# A minibinder against an HD domain-containing protein from Bacillota

A tyrosine in a loop near the target's C-terminus offers a binder both an aromatic face and a hydroxyl group. It lies in a site of loops and helices, rich in charged side chains, on an HD domain-containing protein from Bacillota. The starting design is a helical minibinder of 81 residues.

Target sequence: MERIDAIVRDPLFQECLAKTAEIEKEREFCKHDLQHFVDVARITYILILESGALWSFIKDNDLKGTREAKEVVYAAGILHDIGRWRQYETGEDHSAVGARYAGEIMERAGFTPNEIRIVTRAILEHREHGDQMTLLGELLHRADNLSRACHECSAQKKCYKFPTMETGNLVLIY

Starting binder: GRRIRRAIREVIKILEASEEARRTGSYNRQQLEALQASDASIEAVIDVIEEAMDFLEYPIRKGALSPEIYDRLQRILDALR

A model of the two together, with the target as the first chain:
């Protein structure tokens, strides 16, 4: 996936990773690093395939085919939390910051305006609680939680999220 | 219900209690205010409180905010669950 390689190599993407990594350096809870973003991308794509939604996703979003759909889903997963360092420092909505940065990065990576709108909308939605969520936004939110190995986490007892997490009770989900 | 709205009000008060909490939690406070104005699900309220705690971890670890805030928010979460 050449366009995904371009996202990962992008200077703004690398800057966002580095800023989050520095803030989270001594964090006891789940970190937000490249491996996490890759896991979220993979699980989101698995959920689309597993639910049989790939063809409707392509059709409903006017995508050219399966290759473009896969790249759009992976872009959403990889980019979804690049704005986190801004919320840590200023309280800004990391989803809004992340969507803006994602648009800039994806444009440089050769994504179309339609593909960018699909991804940036999903990033905006992944922390929202409304009735109008897209499939990609909904699955991105779920995949974020499913990517965590809470059953073996050393911070379980202190973790504010552990009681909510499916992975606290199930050893292998994805 | 009334229990959910009370929890929202209590969290908003915590996020307004100091300049640092107000700054770091400003978006999460806006989310809670929107949920307070609607018939929000308990799951939505829990998710926003968890996110607020997630971002408050950094100023607490840096000593800019009291860890007592974390304990107060945890008690509210436990009561909602």
């Amino acid at each position: 996936m050449e366009r995904i390689d371009a996202i990962v190599r992008d200077p703004l993407f690398q800057e966002c990773l580095a800023k989050t990594a520095e803030i989270e350096k001594e964090r006891e809870f789940c970190k937000h690093d490249l491996q996490h973003f890759v896991d979220v991308a993979r699980i989101t794509y698995i959920l689309i395939l597993e639910s049989g939604a790939l063809w409707s996703f392509i059709k409903d979003n006017d995508l050219k085919g399966t290759r473009e759909a896969k790249e759009v889903v992976y872009a959403a997963g990889i980019l979804h939390d690049i704005g986190r360092w801004r919320q840590y420092e200023t309280g800004e909505d990391h989803s809004a910051v992340g969507a803006r940065y994602a648009g800039e990065i994806m444009e440089r990576a050769g994504f179309t305006p339609n593909e960018i709108r699909i991804v940036t909308r999903a990033i905006l939605e992944h922390r929202e609680h409304g009735d109008q969520m897209t499939l990609l936004g909904e699955l991105l939110h779920r995949a974020d939680n499913l990517s965590r190995a809470c059953h073996e986490c050393s911070a379980q007892k202190k973790c504010y999220k552990f009681p909510t997490m499916e992975t606290g009770n199930l050893v292998l989900i994805y | 219900g009334r229990r959910i709205r009370r929890a929202i009000r209590e969290v908003i008060k915590i996020l307004e209690a100091s300049e640092e909490a107000r700054r770091t939690g400003s978006y999460n406070r806006q989310q809670l205010e929107a949920l307070q104005a609607s018939d929000a699900s308990i799951e939505a309220v829990i998710d926003v409180i968890e996110e607020a705690m997630d971002f408050l971890e950094y100023p607490i670890r840096k000593g800019a905010l009291s860890p007592e805030i974390y304990d107060r928010l945890q008690r509210i979460l436990d009561a909602l669950r």

Every structure and outcome here comes from prediction, and none has been measured. Each mutant carries one swap in the binder and is compared with the baseline, the best design up to that point.

At the start, binder helix 3 runs across the site, from the target's Arg127 and His129, past Tyr160, to Arg27 and Tyr88. Binder helix 2 meets the target between Gln87 and Asp93, while helix 4 and the C-terminal residue sit by the Tyr160 loop.

## Helix 3 acids and the Tyr160 loop

The p.Asp47Val mutant, changed in helix 3, is far less likely to bind, by the model. Binder Asp47 forms a salt bridge with the target's Arg127 and both hydrogen-bonds to and rests against His129. Valine can supply neither the charge nor the hydrogen bond, which probably explains why the mutant has no reliable docked position.

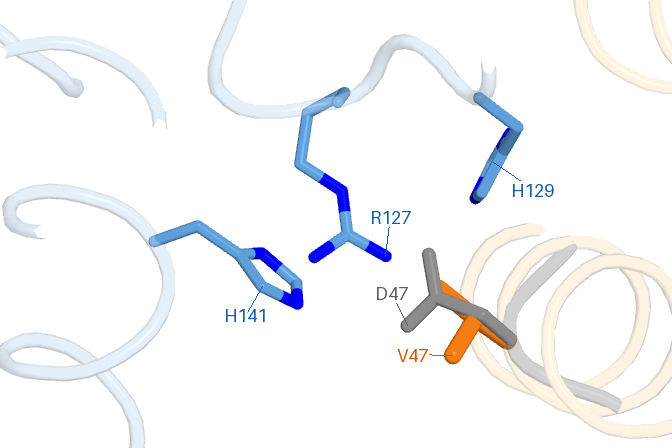
The p.Asp47Val mutant laid onto the baseline's pose near target Arg127, His129 and His141, with the old side chain gray, the new one orange and target residues blue. Each close-up shows one of several predicted models, with close polar atoms joined by dashes; the description keeps to bonds found in a majority of the models.

One turn along, p.Glu50Asp scores below the baseline. Both acids lie against the target's Tyr160 and Lys161, but only glutamate hydrogen-bonds to Thr164, a residue that binder Arg81 now leans on. The charge is unchanged, so the cost seems to come from the shorter reach.

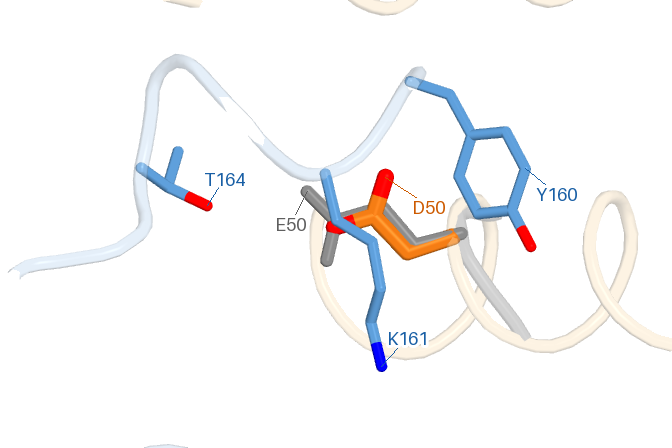
The p.Glu50Asp swap beside target Tyr160, Lys161 and Thr164.

In helix 4, p.Tyr70Leu scores about level with the baseline. Binder Tyr70 rests on the target's Tyr160, whereas leucine finds no lasting partner. A few contacts elsewhere also lapse, including the hydrogen bond from binder Asn28 to target Gln87, without a clear penalty. The baseline keeps Tyr70.

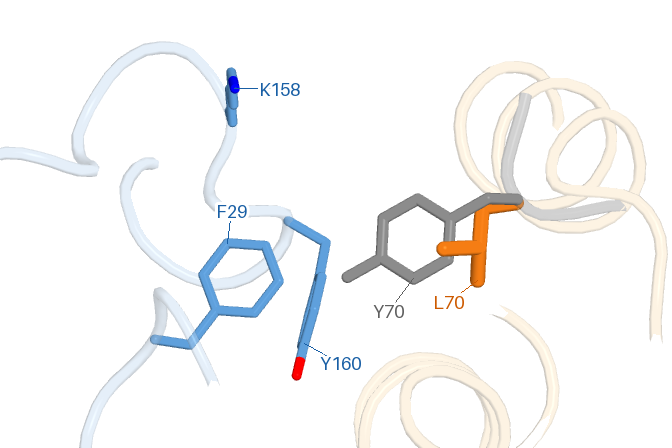
The p.Tyr70Leu swap with target Phe29, Lys158 and Tyr160.

## Around Gln87, Tyr88 and Arg84

With p.Asn28Arg in helix 2, the modelled interaction gets weaker. Binder Asn28 hydrogen-bonds to the target's Gln87, while arginine only grazes Gln87, Asp93 and His94. It forms no salt bridge despite the nearby acid, suggesting that a short amide fits this spot better than a long cation.

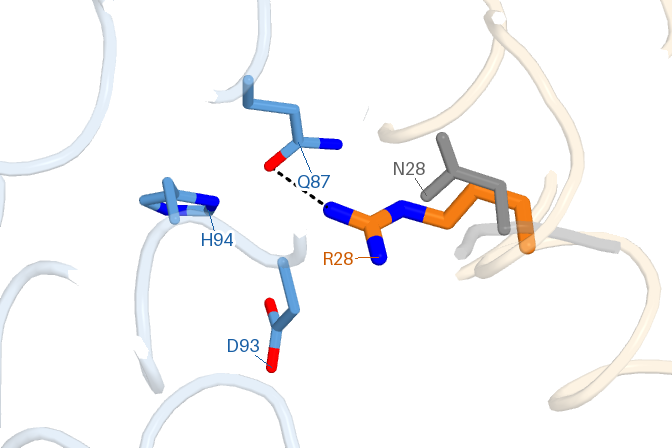
The p.Asn28Arg swap near target Gln87, Asp93 and His94.

The helix 3 mutant p.Tyr58Ser underperforms in silico. Binder Tyr58 spans the target's Ile23 and Tyr88, and serine retains only Tyr88. More distant contacts go too, including the bond from binder Glu50 to target Thr164. The large ring probably covers nonpolar surface that serine leaves exposed.

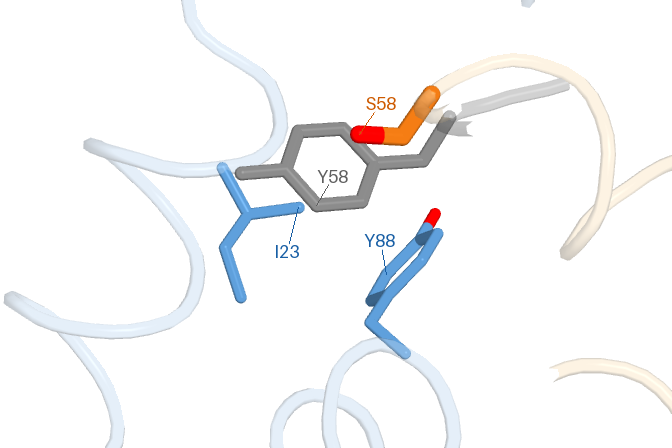
The p.Tyr58Ser swap beside target Ile23 and Tyr88.

At the middle of helix 3, p.Asp54Leu is computed to be strongly unfavorable. Binder Asp54 pairs with the target's Arg27 and Arg84, hydrogen-bonds to and lies against Tyr160, and bonds to Arg27 through its own backbone. With leucine, the model cannot place the binder confidently. A similarly shaped hydrocarbon is apparently no substitute for a carboxylate between arginines.

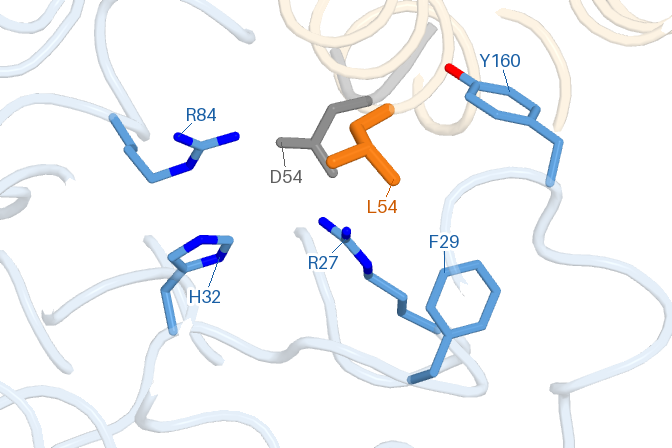
The p.Asp54Leu swap among target Arg27, Phe29, His32, Arg84 and Tyr160.

## Helix 4 against Tyr160

The p.Tyr70Thr mutant is about as likely to bind as the baseline, by the model, and is not kept. Like leucine, threonine gives up the contact with the target's Tyr160 and makes no stable replacement. Together, these swaps suggest that the ring at binder position 70 contributes little in this background.

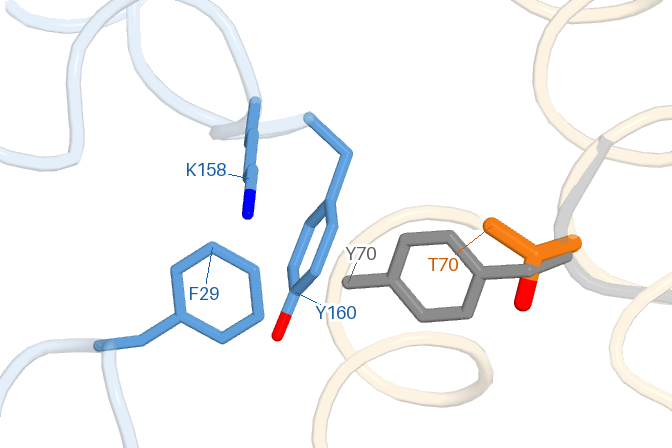
The p.Tyr70Thr swap with target Phe29, Lys158 and Tyr160.

A turn further along helix 4, p.Gln74Met outperforms the baseline in silico. Binder Gln74 only brushes the target's Tyr160, whereas methionine settles against it. A flexible, nonpolar side chain plausibly suits the aromatic ring better than an amide does. Met74 joins the baseline.

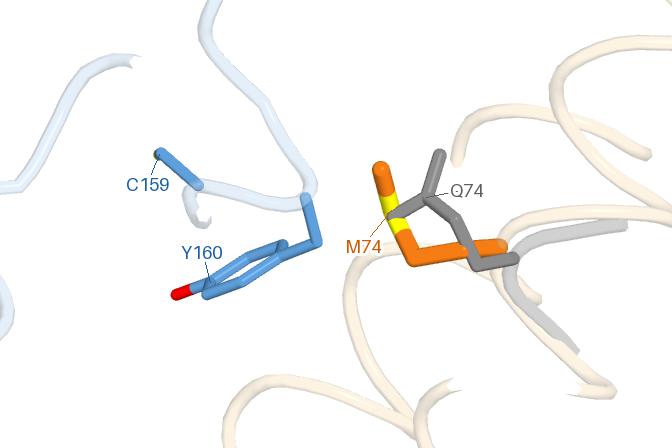
The p.Gln74Met swap beside target Cys159 and Tyr160.

## From Arg84 to His94

In helix 2, p.Tyr27Trp is computed to be unfavorable. Tryptophan keeps the tyrosine's packing against the target's Asp93 and adds a hydrogen bond to it. However, binder Ser26 loses its bond to the backbone of target Gly91, and binder Glu50 and Arg81 lose theirs to Thr164. The bulkier ring may shift the whole binder enough to outweigh the local gain.

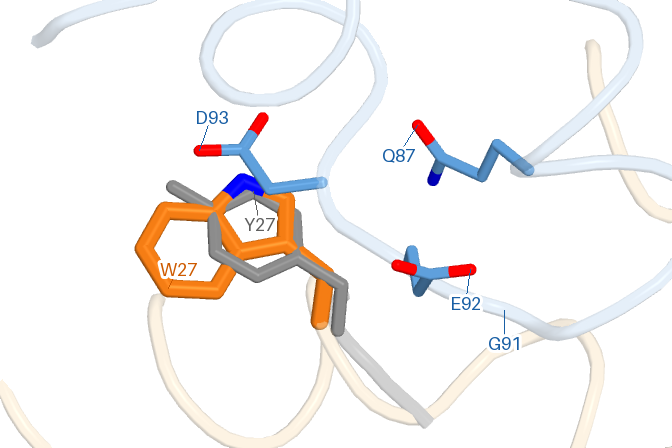
The p.Tyr27Trp swap near target Gln87, Gly91, Glu92 and Asp93.

The p.Phe55Ile swap in helix 3 scores below the baseline. Binder Phe55 nestles among the target's Arg84, Gln87, Tyr88 and His94. Isoleucine reaches only Gln87 and Tyr88, so it appears to fill the pocket less well while offering nothing in return.

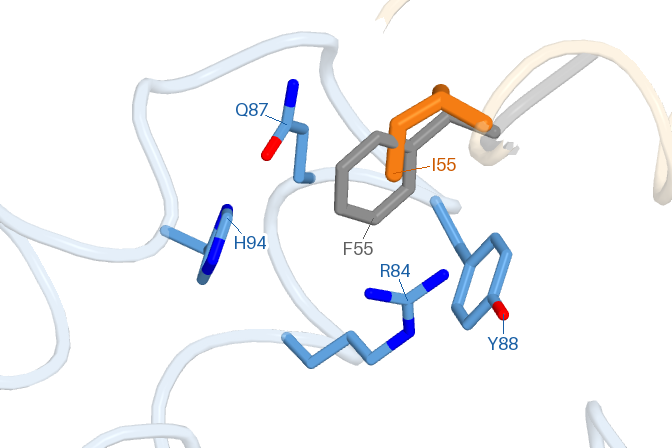
The p.Phe55Ile swap among target Arg84, Gln87, Tyr88 and His94.

At the same position, p.Phe55Asp leaves the modelled interaction essentially unchanged. Aspartate abandons the ring's packing, instead hydrogen-bonding to the target's Gln87 and forming a salt bridge with Arg127. The wider interface adjusts: binder Asp47 gains a bond to target His141, for example, while binder Ser26 loses its bond to Gly91. New polar contacts seem to compensate for the lost packing. Phe55 stays in the baseline.

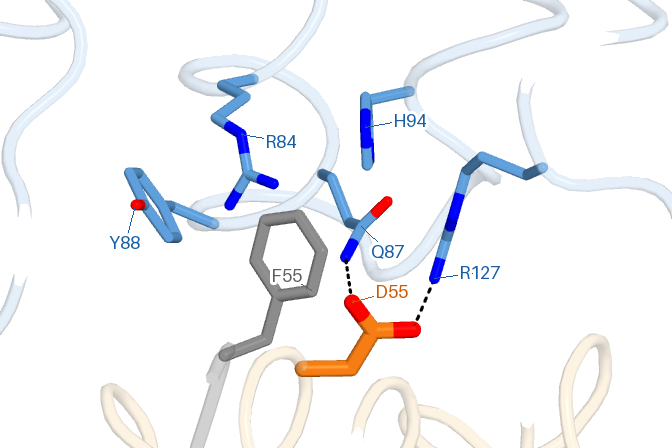
The p.Phe55Asp swap with target Arg84, Gln87, Tyr88, His94 and Arg127.

With p.Arg23Thr in helix 2, the modelled interaction gets stronger. Binder Arg23 hydrogen-bonds to the backbone of target Glu89 in the starting design, but in this baseline it merely skims Glu89, Thr90 and Gly91. Threonine sits against Thr90, and a compact side chain in contact may be worth more than a long, mobile one. Thr23 is carried forward.

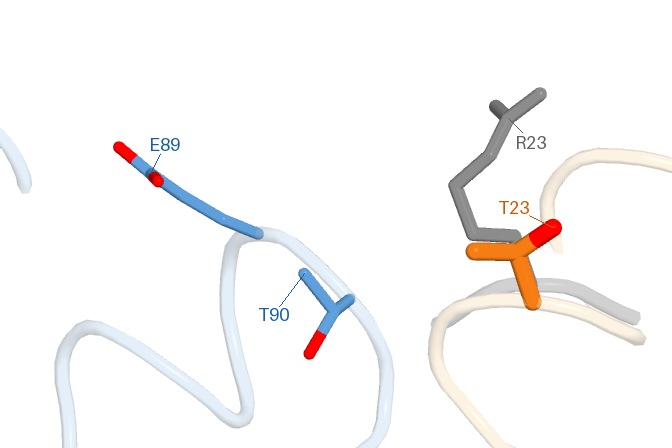
The p.Arg23Thr swap beside target Glu89 and Thr90.

## The Tyr160 loop, His129 and Ile23

The helix 4 mutant p.Met74Phe performs much like the baseline in silico. Phenylalanine keeps the contact with the target's Tyr160 and extends to Cys159, while binder Arg81 gains packing against Thr164. Either nonpolar side chain seems adequate, and Met74 remains.

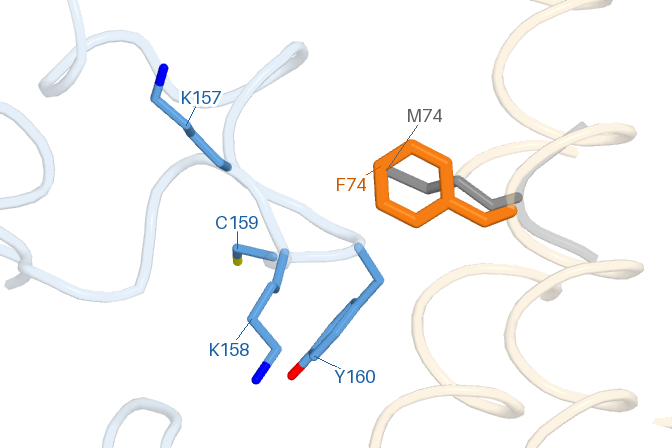
The p.Met74Phe swap near target Lys157, Lys158, Cys159 and Tyr160.

In helix 3, p.Ala44Asp is computed to be roughly neutral. Alanine and aspartate both rest on the target's His129, which binder Val48 also touches in the mutant. The added carboxylate makes no salt bridge or hydrogen bond with the target, which may be why it brings no gain. Ala44 is retained.

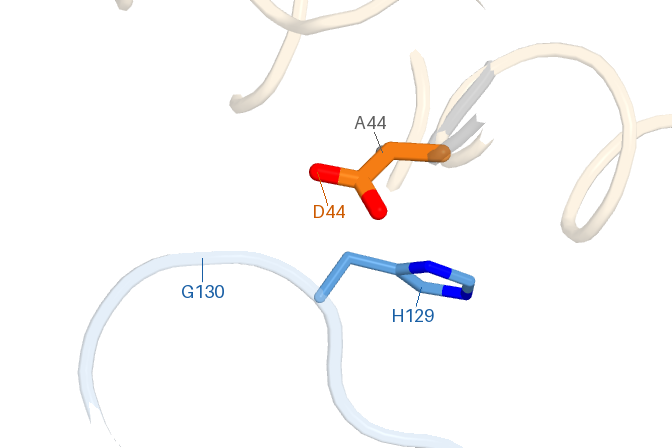
The p.Ala44Asp swap beside target His129 and Gly130.

The p.Tyr58His mutant is less likely to bind, by the model. Histidine still touches the target's Ile23 and Tyr88 and adds a hydrogen bond to the Ile23 backbone, and binder Glu57 and Arg61 gain contacts nearby. Further back along helix 3, however, binder Asp47 loses its salt bridge to target Arg127, and binder Glu50 lets go of Lys161 and Thr164. As with serine, a smaller residue here may let the helix settle differently, at a cost to distant contacts.

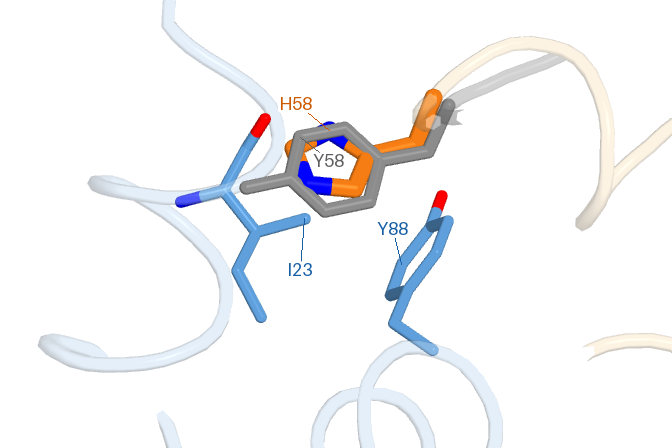
The p.Tyr58His swap beside target Ile23 and Tyr88.

At the binder's C-terminus, p.Arg81Met scores far below the baseline. Arginine hydrogen-bonds to the backbone of the target's Tyr160 and lies against Pro163. Methionine touches Pro163 and Thr164, but its side chain cannot donate a hydrogen bond, and the salt bridge from binder Asp47 to target Arg127 also disappears. The guanidinium group probably helps fix the binder's position on this loop.

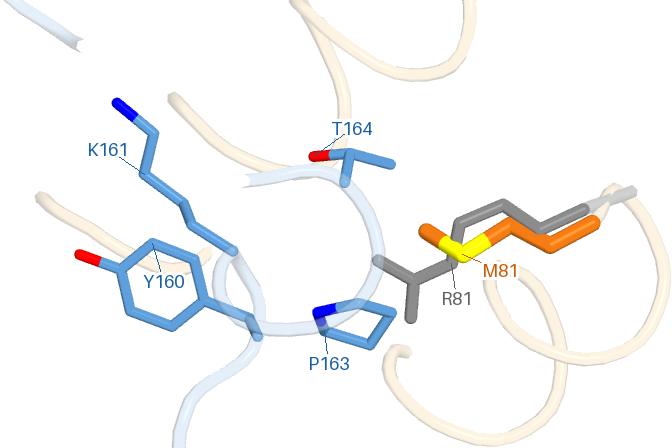
The p.Arg81Met swap with target Tyr160, Lys161, Pro163 and Thr164.

## The Gly91 loop and the Tyr88 pocket

The helix 2 mutant p.Tyr27His scores above the baseline. By now binder Tyr27 both hydrogen-bonds to and lies against the target's Asp93. Histidine preserves this and adds a backbone-to-backbone hydrogen bond with target Gly91. Given the result with tryptophan, a smaller ring may let the main chains approach more closely. His27 enters the baseline.

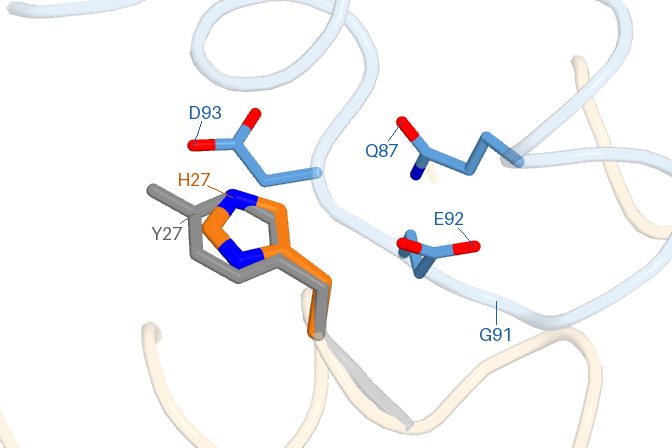
The p.Tyr27His swap near target Gln87, Gly91, Glu92 and Asp93.

With p.Phe55Met, the modelled interaction gets much weaker. Methionine keeps the target's Arg84, Gln87 and Tyr88 but misses His94. Backbone hydrogen bonds from binder His27 to target Gly91, and from binder Asp54 to target Arg27, are also lost. Like isoleucine, it provides neither the full ring packing nor aspartate's polar alternative, though the contacts do not fully explain the size of the drop.

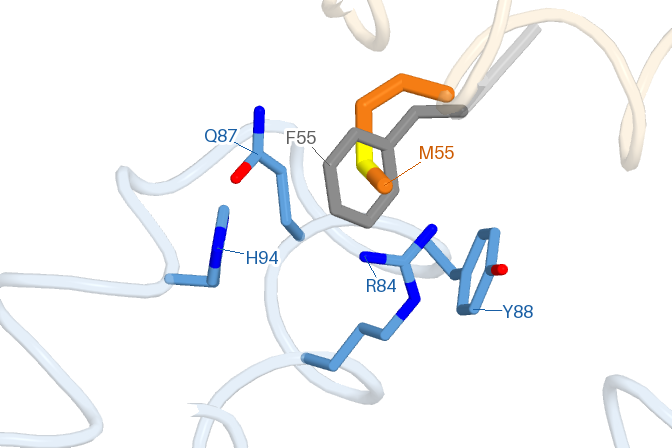
The p.Phe55Met swap among target Arg84, Gln87, Tyr88 and His94.

## The whole interface

The best design combines p.Arg23Thr, p.Tyr27His and p.Gln74Met. It is far more likely to bind than the starting design, by the model, and its interface is predicted with confidence.

Final binder: GRRIRRAIREVIKILEASEEARTTGSHNRQQLEALQASDASIEAVIDVIEEAMDFLEYPIRKGALSPEIYDRLMRILDALR

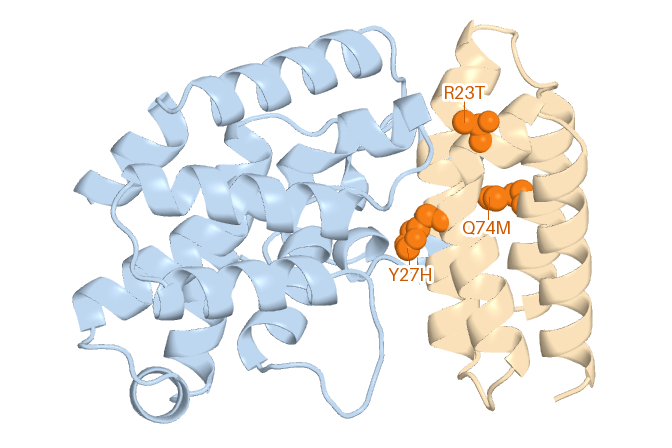
The final complex, with the target pale blue, the binder pale orange and side chains that differ from the start shown as orange spheres.

The predictions favor an acidic face on binder helix 3. Asp47 serves the target's Arg127 and His129, Asp54 sits among Arg27, Arg84 and Tyr160, and Glu50 has the length to reach Thr164. They also favor Arg81 at the binder's end, bonded to the target's Tyr160 backbone. The nonpolar swaps tried at binder positions 47, 54 and 81 all carry large predicted costs.

Around that polar core, the model prefers methionine or phenylalanine at binder position 74 against target Tyr160, and tyrosine at 58 across target Ile23 and Tyr88. Binder position 55 takes phenylalanine, with aspartate a comparable alternative through different contacts. On helix 2, the predictions favor compact residues: Thr23 against target Thr90, His27 by Gly91 and Asp93, and Asn28 bonded to Gln87. Binder positions 44 and 70 tolerate the swaps tried.

The predictions argue against tryptophan at binder position 27, arginine at 28, aspartate at 50, isoleucine or methionine at 55, and serine or histidine at 58. A new local hydrogen bond is not enough to justify a swap if established contacts elsewhere are lost with it.